# Editing a nanobody against a DUF3194 domain-containing protein

Target, the DUF3194 domain-containing protein from Ignisphaera aggregans: MKSGKTLNLDLNKIHVDDLAQLTHIIEDEIVKYLNEVLGPRLTDCNITIGAEIKGEELVISVDVEVKAYFTDNVSLEAMLDSALRRAFDVVERHLTRYRISSEHVADSSKSSNSNSR

Starting nanobody, numbered sequentially along the chain: EVQLVESGGGLVQAGGSLRLSCAASGFTIESGFTYWYRQAPGKEREWVAAIPRNGVTFYADSVKGRFTISRDNSKNTVYLQMNSLKPEDTAVYYCNVLGRGRSYRFSRYWGQGTQVTVSS

Here is the predicted structure of the unmutated complex.
């Protein structure tokens, strides 16, 4: 079971355009990673991202569906979890500009995983 | 519908240069993830270079420092500048894009390929 991570964010600094940018960042990192692992075997993917501010939390949910050839020797779940992990790390770095002044650990995420390069 | 057309291949002496083009139609090249792959006779297709939507470029170790991928959004075209060519660079070079056509899904589209032959 995956756990969330808390960042001390000033949610008043996060606007709709910022949420859209986070969505593109997540998509970019996931697609990049999937292509690194699967290469031309990756034929299609669907990435569904929810990013919204609920009360005092920024909630990000990600669902990824992948279509690829010849994946019998690849753990798709481990690959997807690694892709999400990388995307979350990049998002965290982008979110530092919205931090209040101290940092703790938690934010919500979901993943399934397979191998990296 | 999405179409990719490669051009610029040919025969060149070792140490020479070629510039490949990948012109896109039915799709805005800037909104997708563009890759160059190559396939030598009897070998599996291998990745060469990538330019994602944000424009940050990546290269296979075998071509770093010799090849440069770039994008001209006004011409809806991606380029692969290949310098210091070696006989082992001989292959059919394929442009492909992971992009959204009419759907919200990323789908892979391929060009027809262009032959590069490097003579020793």
């Amino acid at each position: 079971m995956k756990s969330g991570k808390t960042l001390n964010l000033d949610l008043n600094k996060i606007h709709v355009d910022d949420l859209a940018q986070l969505t593109h960042i997540i998509e970019d990192e996931i697609v990049k990673y999937l292509n690194e692992v699967l290469g031309p075997r990756l034929t299609d993917c669907n990435i569904t991202i929810g990013a919204e501010i609920k009360g005092e939390e920024l909630v990000i949910s990600v669902d990824v569906e992948v279509k690829a050839y010849f994946t019998d020797n690849v753990s798709l779940e481990a690959m997807l979890d690694s892709a999400l992990r990388r995307a979350f790390d990049v998002v965290e770095r982008h979110l530092t500009r919205y931090r209040i002044s101290s940092e703790h650990v938690a934010d919500s995420s979901k993943s399934s995983n397979s191998n990296s390069r | 519908e999405v179409q990719l057309v490669e051009s610029g291949g040919g025969l060149v002496q070792a140490g020479g240069s070629l510039r490949l083009s990948c012109a896109a139609s039915g799709f805005t090249i800037e909104s997708g993830f563009t890759y160059w792959y190559r396939q030598a006779p009897g070998k599996e297709r291998e990745w060469v270079a990538a330019i994602p939507r944000n424009g940050v470029t990546f290269y296979a170790d075998s071509v770093k420092g010799r090849f440069t991928i770039s994008r001209d959004n006004s011409k809806n075209t991606v380029y692969l500048q290949m310098n210091s060519l070696k006989p082992e660079d001989t292959a059919v070079y394929y442009c492909n894009v992971l992009g959204r056509g009419r759907s919200y899904r990323f789908s892979r589209y391929w060009g027809q390929g262009t032959q590069v032959t490097v003579s020793s």

All structures and effects on binding described here are computed, not measured.

## Trial 1

Serine in place of Tyr104, in the binder's CDR3, leaves predicted binding essentially unchanged. Both side chains only graze the target's Asn46, so the aromatic ring appears to contribute little. The starting design remains the parent, the design on which the next edit is made.

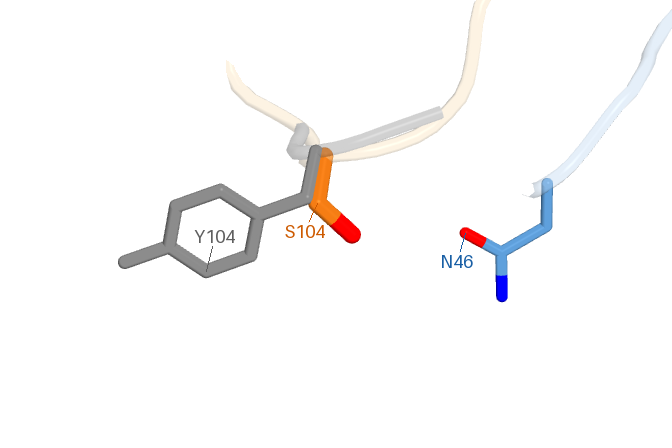
Serine in place of Tyr104 near Asn46, with the old side chain gray, the new one orange and target residues blue. Throughout, dashed lines are the polar contacts of just the one model drawn; the discussion ignores those that don't recur across predictions.

## Trial 2

With tryptophan in place of Phe33 in CDR1, the modelled interface deteriorates sharply. Phenylalanine rests against Asp28 and Val31 on a target helix, whereas the variant cannot be placed reliably. The larger ring system may fit that surface poorly, and the edit is dropped.

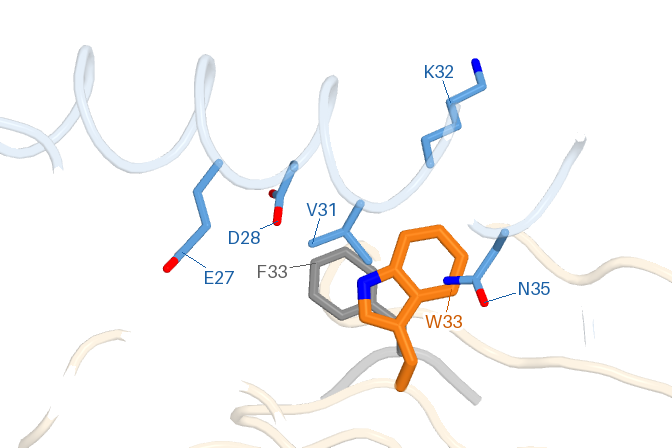
Tryptophan in place of Phe33, with the target's Asp28, Val31 and Lys32.

## Trial 3

This trial combines leucine in place of Phe58, glutamine in place of Leu98, tryptophan in place of Tyr104 and tyrosine in place of Phe106. The set is strongly disfavored by the calculation and is discarded.

In the parent, Phe58 in CDR2 meets the target's Lys32, while Leu98 in CDR3 meets Leu42. Phe106 nestles among the target's Glu27, Val31, Cys45 and Ile47 and forms a backbone hydrogen bond with Cys45. Added polarity at these largely nonpolar CDR3 contacts could be costly, but no dependable pose emerges and no single edit can be blamed.

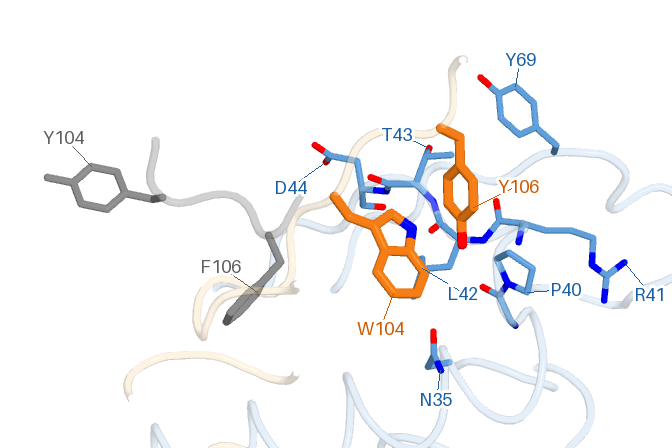
Tyrosine in place of Phe106 and tryptophan in place of Tyr104, overlaid on the parent's pose, with target residues including Leu42, Thr43 and Asp44.

## Trial 4

Serine in place of Glu30, methionine in place of Leu98, serine in place of Tyr104 and lysine in place of Ser107 together come out ahead in the prediction. All four are carried into the new parent.

The contacts offer no clear explanation. Position 30 in CDR1 has no lasting contact before or after, Met98 takes over the contact with the target's Leu42, and Ser104 still grazes Asn46. Lys107 gives up serine's hydrogen bond to the target's Asp44 and only brushes Thr43 and Asp44. A more positive binder may suit this acidic surface, but the gain belongs to the set as a whole.

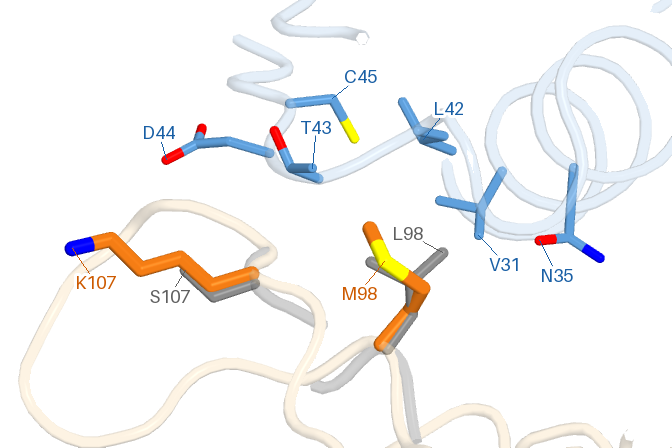
Methionine in place of Leu98 and lysine in place of Ser107, with the target's Leu42, Thr43 and Asp44.

## Trial 5

Aspartate in place of Pro52 in CDR2 is predicted to impair binding severely. Proline makes no persistent target contact, and the variant has no reliable pose, so contacts cannot explain the loss. Proline may shape the loop for neighboring Arg53, which forms salt bridges with the target's Glu27 and Asp28 in the starting model. Pro52 stays.

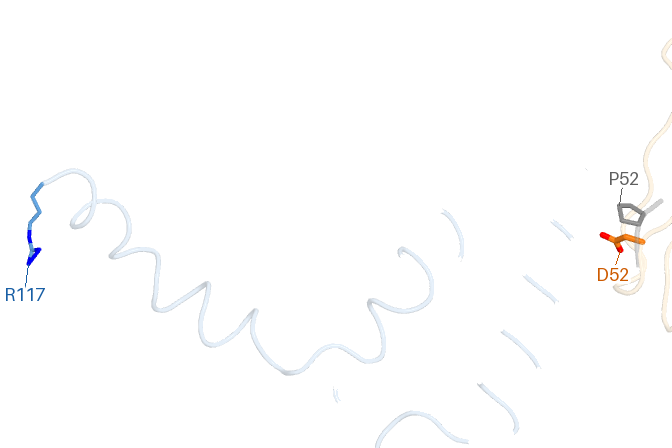
Aspartate in place of Pro52, with the target's Arg117.

## Trial 6

Here the binder receives valine in place of Tyr35 and leucine in place of each of Pro52, Phe58 and Phe106. The combination falls far behind in the prediction and is set aside.

Pro52 and Phe58 make no regular target contact in this parent, but Tyr35 in CDR1 lies against the target's Asn35, and Phe106 sits between helix and strand. Smaller side chains might leave gaps there, though without a credible pose the cause stays open.

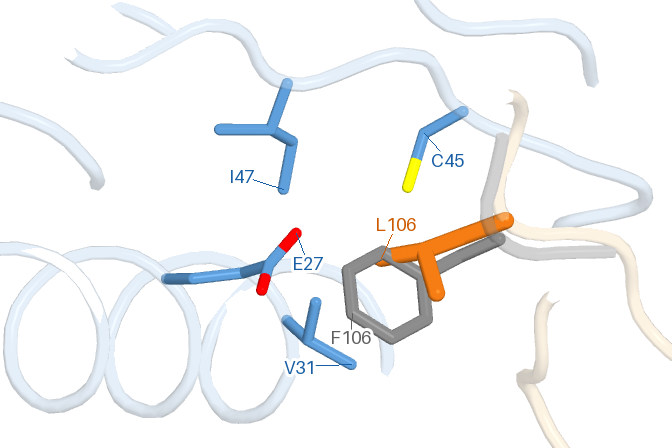
Leucine in place of Phe106, with the target's Glu27, Val31, Cys45 and Ile47.

## Trial 7

Glutamate in place of Arg108 in CDR3 is expected to hurt badly. Arginine hydrogen-bonds to the target's Asn35 and to the backbone of Gly39 and Leu42, leans on Pro40 and Thr43, and pairs its own backbone with Thr43. Glutamate's side chain cannot donate hydrogen bonds to backbone carbonyls, which may be why the variant finds no convincing pose. Arg108 is retained.

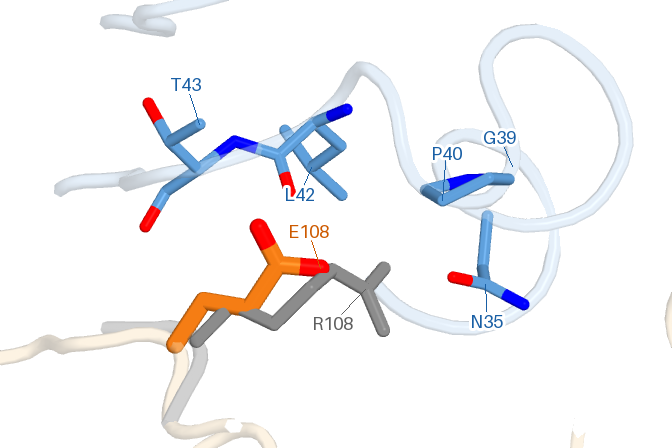
Glutamate in place of Arg108, overlaid on the parent's pose, with the target's Asn35, Gly39, Pro40, Leu42 and Thr43.

## Trial 8

Tyrosine in place of Phe106, now on its own, is disfavored by the calculation. It adds a hydrogen bond to the target's Glu27 and keeps the backbone bond with Cys45, but loses touch with Ile47. Elsewhere, the binder's Tyr35 gains a hydrogen bond to the target's Asn35, and Ser104 bonds with Asn46 and Ile47.

Extra hydrogen bonds do not guarantee a gain: the hydroxyl may disturb the ring's fit in a mostly nonpolar site. The parent keeps phenylalanine.

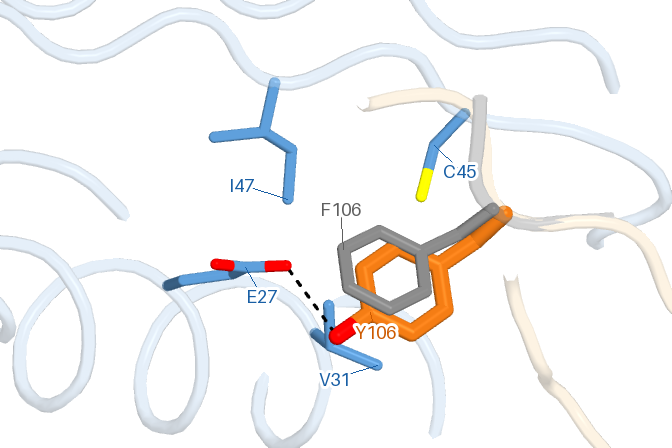
Tyrosine in place of Phe106, with the target's Glu27, Val31, Cys45 and Ile47.

## Trial 9

The modelled interface deteriorates greatly with arginine in place of Met98. Methionine, like leucine before it, supplies a nonpolar partner for the target's Leu42. The variant has no trustworthy pose, plausibly because a charge is expensive to bury there. Met98 remains.

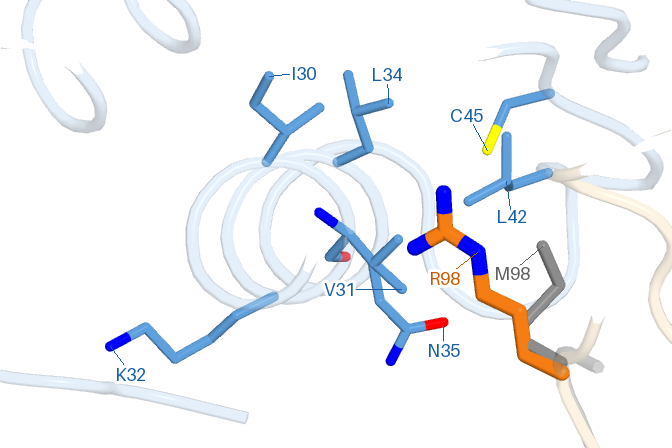
Arginine in place of Met98, overlaid on the parent's pose, with the target's Val31, Asn35 and Leu42.

## Trial 10

Tyrosine in place of Arg105 in CDR3 comes out far behind in the prediction and is not kept. Arginine lies along the target's Asn46 and forms salt bridges with Asp44 and Glu65, despite the like charge of nearby Lys67. The variant cannot be positioned with confidence, which suggests that these acidic strand residues need a positive partner.

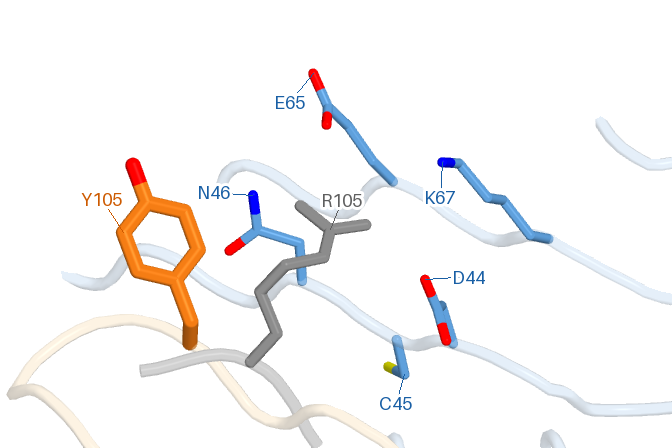
Tyrosine in place of Arg105, with the target's Asp44, Asn46, Glu65 and Lys67.

## Trial 11

Aspartate in place of Phe58 is predicted to improve binding, and this variant becomes the parent. Neither residue holds a consistent target contact in this comparison, so the contacts leave the gain unexplained. One possibility is that a polar residue suits this peripheral CDR2 position better than an unused hydrophobic ring.

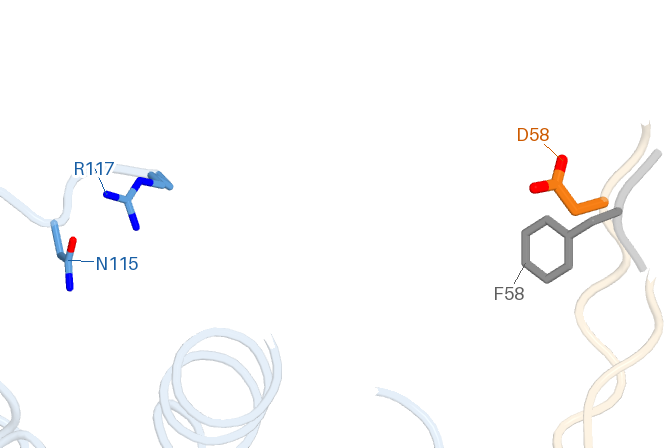
Aspartate in place of Phe58, with the target's Asn115 and Arg117.

## Trial 12

Serine in place of Arg108 is heavily disfavored by the calculation. It preserves the hydrogen bonds to the backbone of the target's Leu42 and Thr43, but no longer reaches Asn35, Gly39 or Pro40. New contacts from the binder's Arg45 to Pro40 and from Met98 to Val31 do not compensate. With trial 7, this points to a need for a long hydrogen-bond donor, and arginine stays.

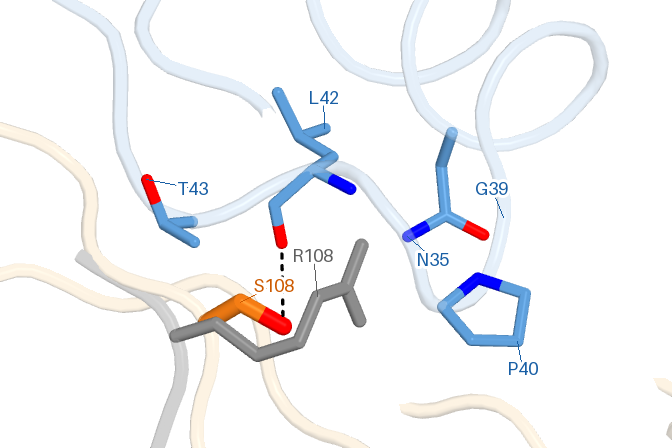
Serine in place of Arg108, with the target's Asn35, Gly39, Pro40, Leu42 and Thr43.

## Trial 13

Valine in place of Phe33, aspartate in place of Ser104, and tyrosine in place of both Arg105 and Phe106 are together expected to hurt substantially. No reliable pose is found. The edits shrink the side chain facing the target's Asp28 and Val31 and remove the charge that pairs with Asp44 and Glu65. Each tyrosine was already unfavorable alone, so little can be learned about the other two edits. None is adopted.

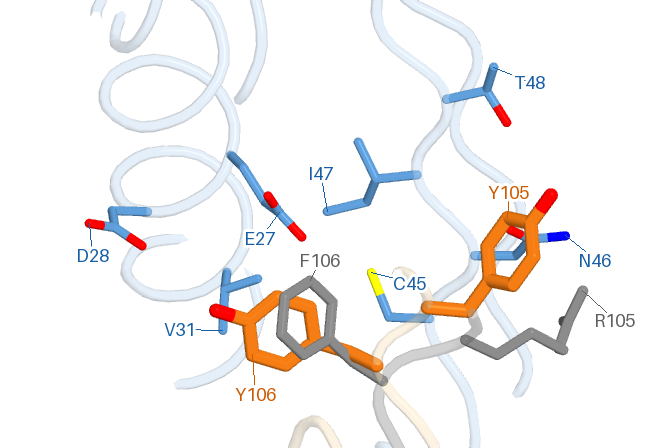
Tyrosine in place of Phe106 and of Arg105, with the target's Glu27, Val31, Cys45, Asn46 and Ile47.

## Trial 14

With serine in place of Asn54 in CDR2, the prediction stays about level. Neither small polar residue engages the target consistently, which fits a position tolerant of this exchange. The parent is unchanged.

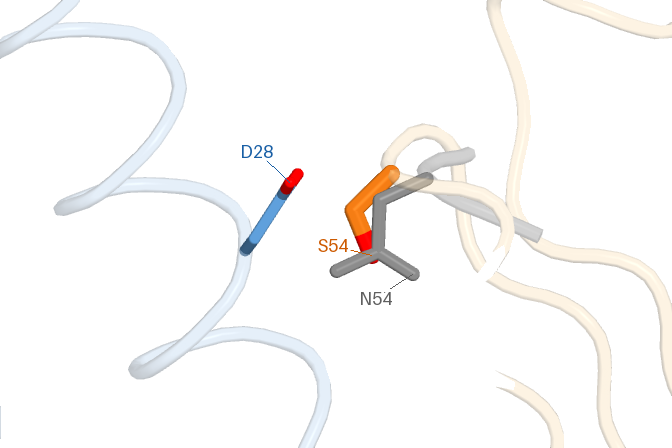
Serine in place of Asn54, with the target's Asp28.

## Trial 15

This variant has tyrosine in place of Phe33, phenylalanine in place of Tyr35, leucine in place of Arg105 and tyrosine in place of Phe106. Its modelled interface deteriorates markedly, and it is dropped.

Tyr33 adds a hydrogen bond to the target's Asp28, Phe35 still meets Asn35, and Asp58 gains a salt bridge with Lys32 while nearing the like-charged Glu36. Tyr106 bonds to Glu27 but leaves Val31. Leu105 touches Asp44 and Asn46 without replacing arginine's salt bridges, a plausible cost that this combination cannot isolate.

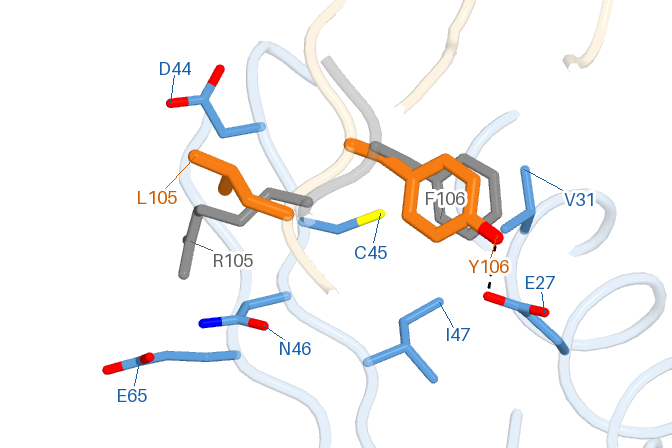
Tyrosine in place of Phe106 and leucine in place of Arg105, with the target's Glu27, Val31, Asp44 and Glu65.

## Trial 16

Methionine in place of Phe33, phenylalanine in place of Tyr35, arginine in place of Phe106 and lysine in place of Arg108 are jointly predicted to impair binding greatly.

Met33 trades the target's Val31 for Lys32, while Phe35 spreads onto both. Arg106 gains a salt bridge with Glu27 but abandons the nonpolar contacts with Val31, Cys45 and Ile47. Lys108 keeps much of arginine's network, losing the hydrogen bond to Leu42 and the contact with Pro40. The new charge pair seems a poor return for these losses, and the parent stands.

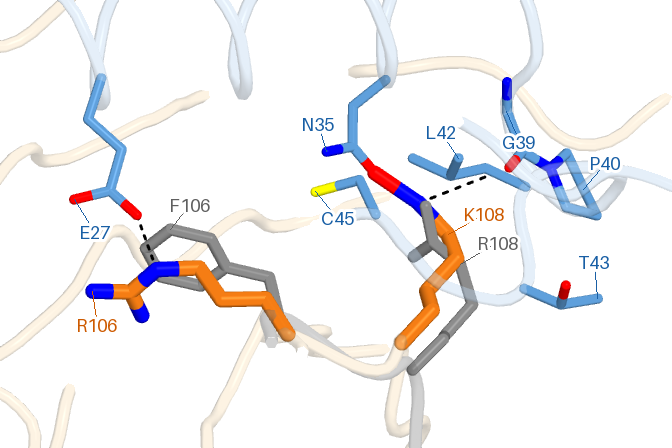
Lysine in place of Arg108 and arginine in place of Phe106, with the target's Glu27, Asn35, Leu42 and Cys45.

## Trial 17

Valine in place of Gly101 in CDR3 makes no appreciable difference to the prediction. Neither residue holds onto the target, but other contacts shift. The binder's Ser104 gains hydrogen bonds with Asn46 and Ile47, and Met98 reaches Val31, while Arg105 loses its Glu65 salt bridge and some packing. These changes may cancel, and glycine is kept.

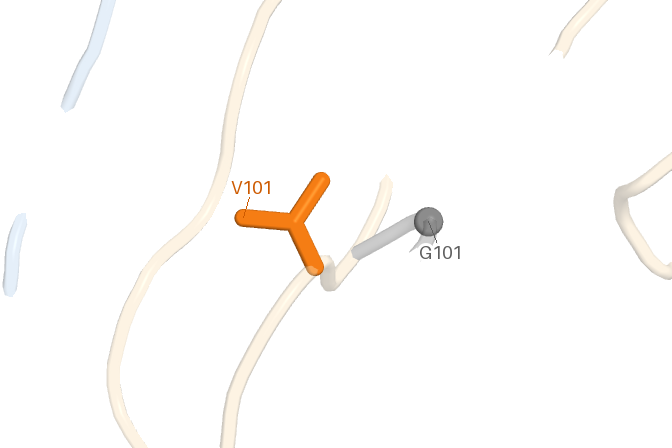
Valine in place of Gly101, with no target residue close enough to be drawn.

## Trial 18

Leucine in place of Phe33 is expected to hurt considerably and is not adopted. It touches the same target residues, Asp28 and Val31, while Arg108 loses Pro40, Arg53 settles against Asp28 and Met98 reaches Val31. Those contacts hardly account for so large a drop. Since tryptophan also fared poorly, phenylalanine's particular size and flat shape probably matter.

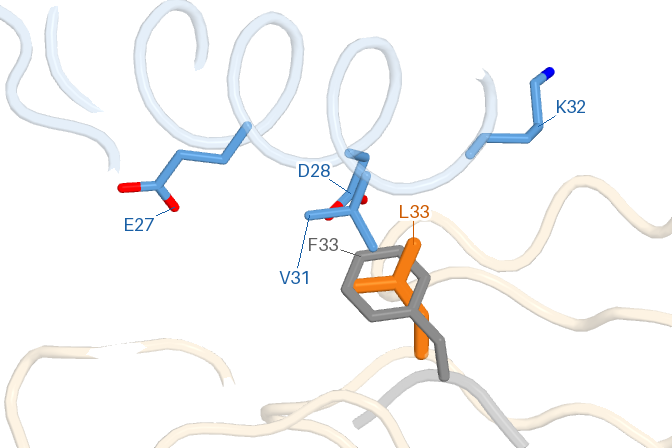
Leucine in place of Phe33, with the target's Glu27, Asp28, Val31 and Lys32.

## Trial 19

Glutamine in place of Arg100 in CDR3 lands well behind in the prediction, by a large margin. Arginine's salt bridge with the target's Glu27 dwindles to a glancing contact. Arg105 also loses its bridge to Glu65 and Phe106 its packing against Cys45, although Ser104 gains a hydrogen bond to Asn46. The charge pair may help seat the whole loop, and Arg100 stays.

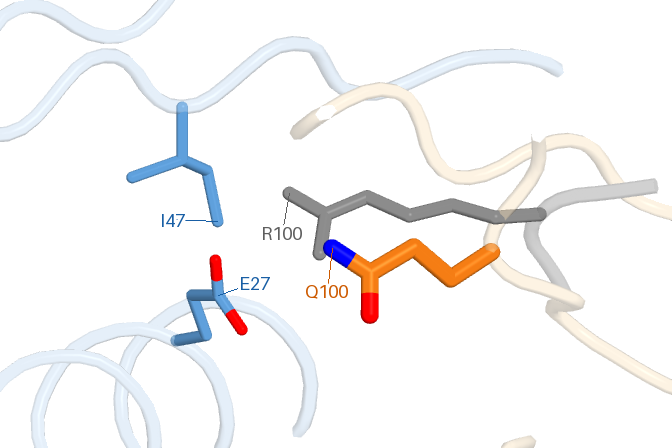
Glutamine in place of Arg100, with the target's Glu27 and Ile47.

## What the predictions favor

The best design is the variant from trial 11, carrying Ser30, Asp58, Met98, Ser104 and Lys107. It comes out far ahead of the start in the prediction, with a moderately confident modelled interface.

Final design: EVQLVESGGGLVQAGGSLRLSCAASGFTISSGFTYWYRQAPGKEREWVAAIPRNGVTDYADSVKGRFTISRDNSKNTVYLQMNSLKPEDTAVYYCNVMGRGRSSRFKRYWGQGTQVTVSS

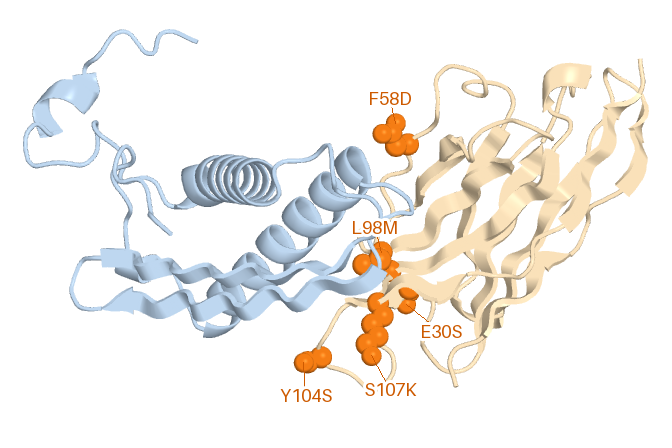
The whole final complex, with the target pale blue, the binder pale orange and side chains that differ from the start as orange spheres.

The predictions favor a binder that meets this target's acidic residues with arginines: Arg53 at Glu27 and Asp28, Arg100 at Glu27, and Arg105 at Asp44 and Glu65. Arg108 adds a long hydrogen-bond donor for the target's Asn35 and the adjoining loop backbone.

Between these polar anchors, the preference is for well-fitted nonpolar side chains: phenylalanine at binder position 33 against Val31, phenylalanine at 106 between Val31 and Ile47, and methionine or leucine at 98 against Leu42. Backbone bonds from positions 106 and 108 tie CDR3 to a target strand. The binder's Tyr35, Tyr37 and Trp110 cover Asn35 and Pro40, though none was tested alone.

There appears to be more freedom at positions 54, 58, 101 and 104. The calculations argue against removing the tested arginines, resizing Phe33, putting aspartate at 52, burying a charge at 98 or making position 106 more polar, even when that adds a hydrogen bond.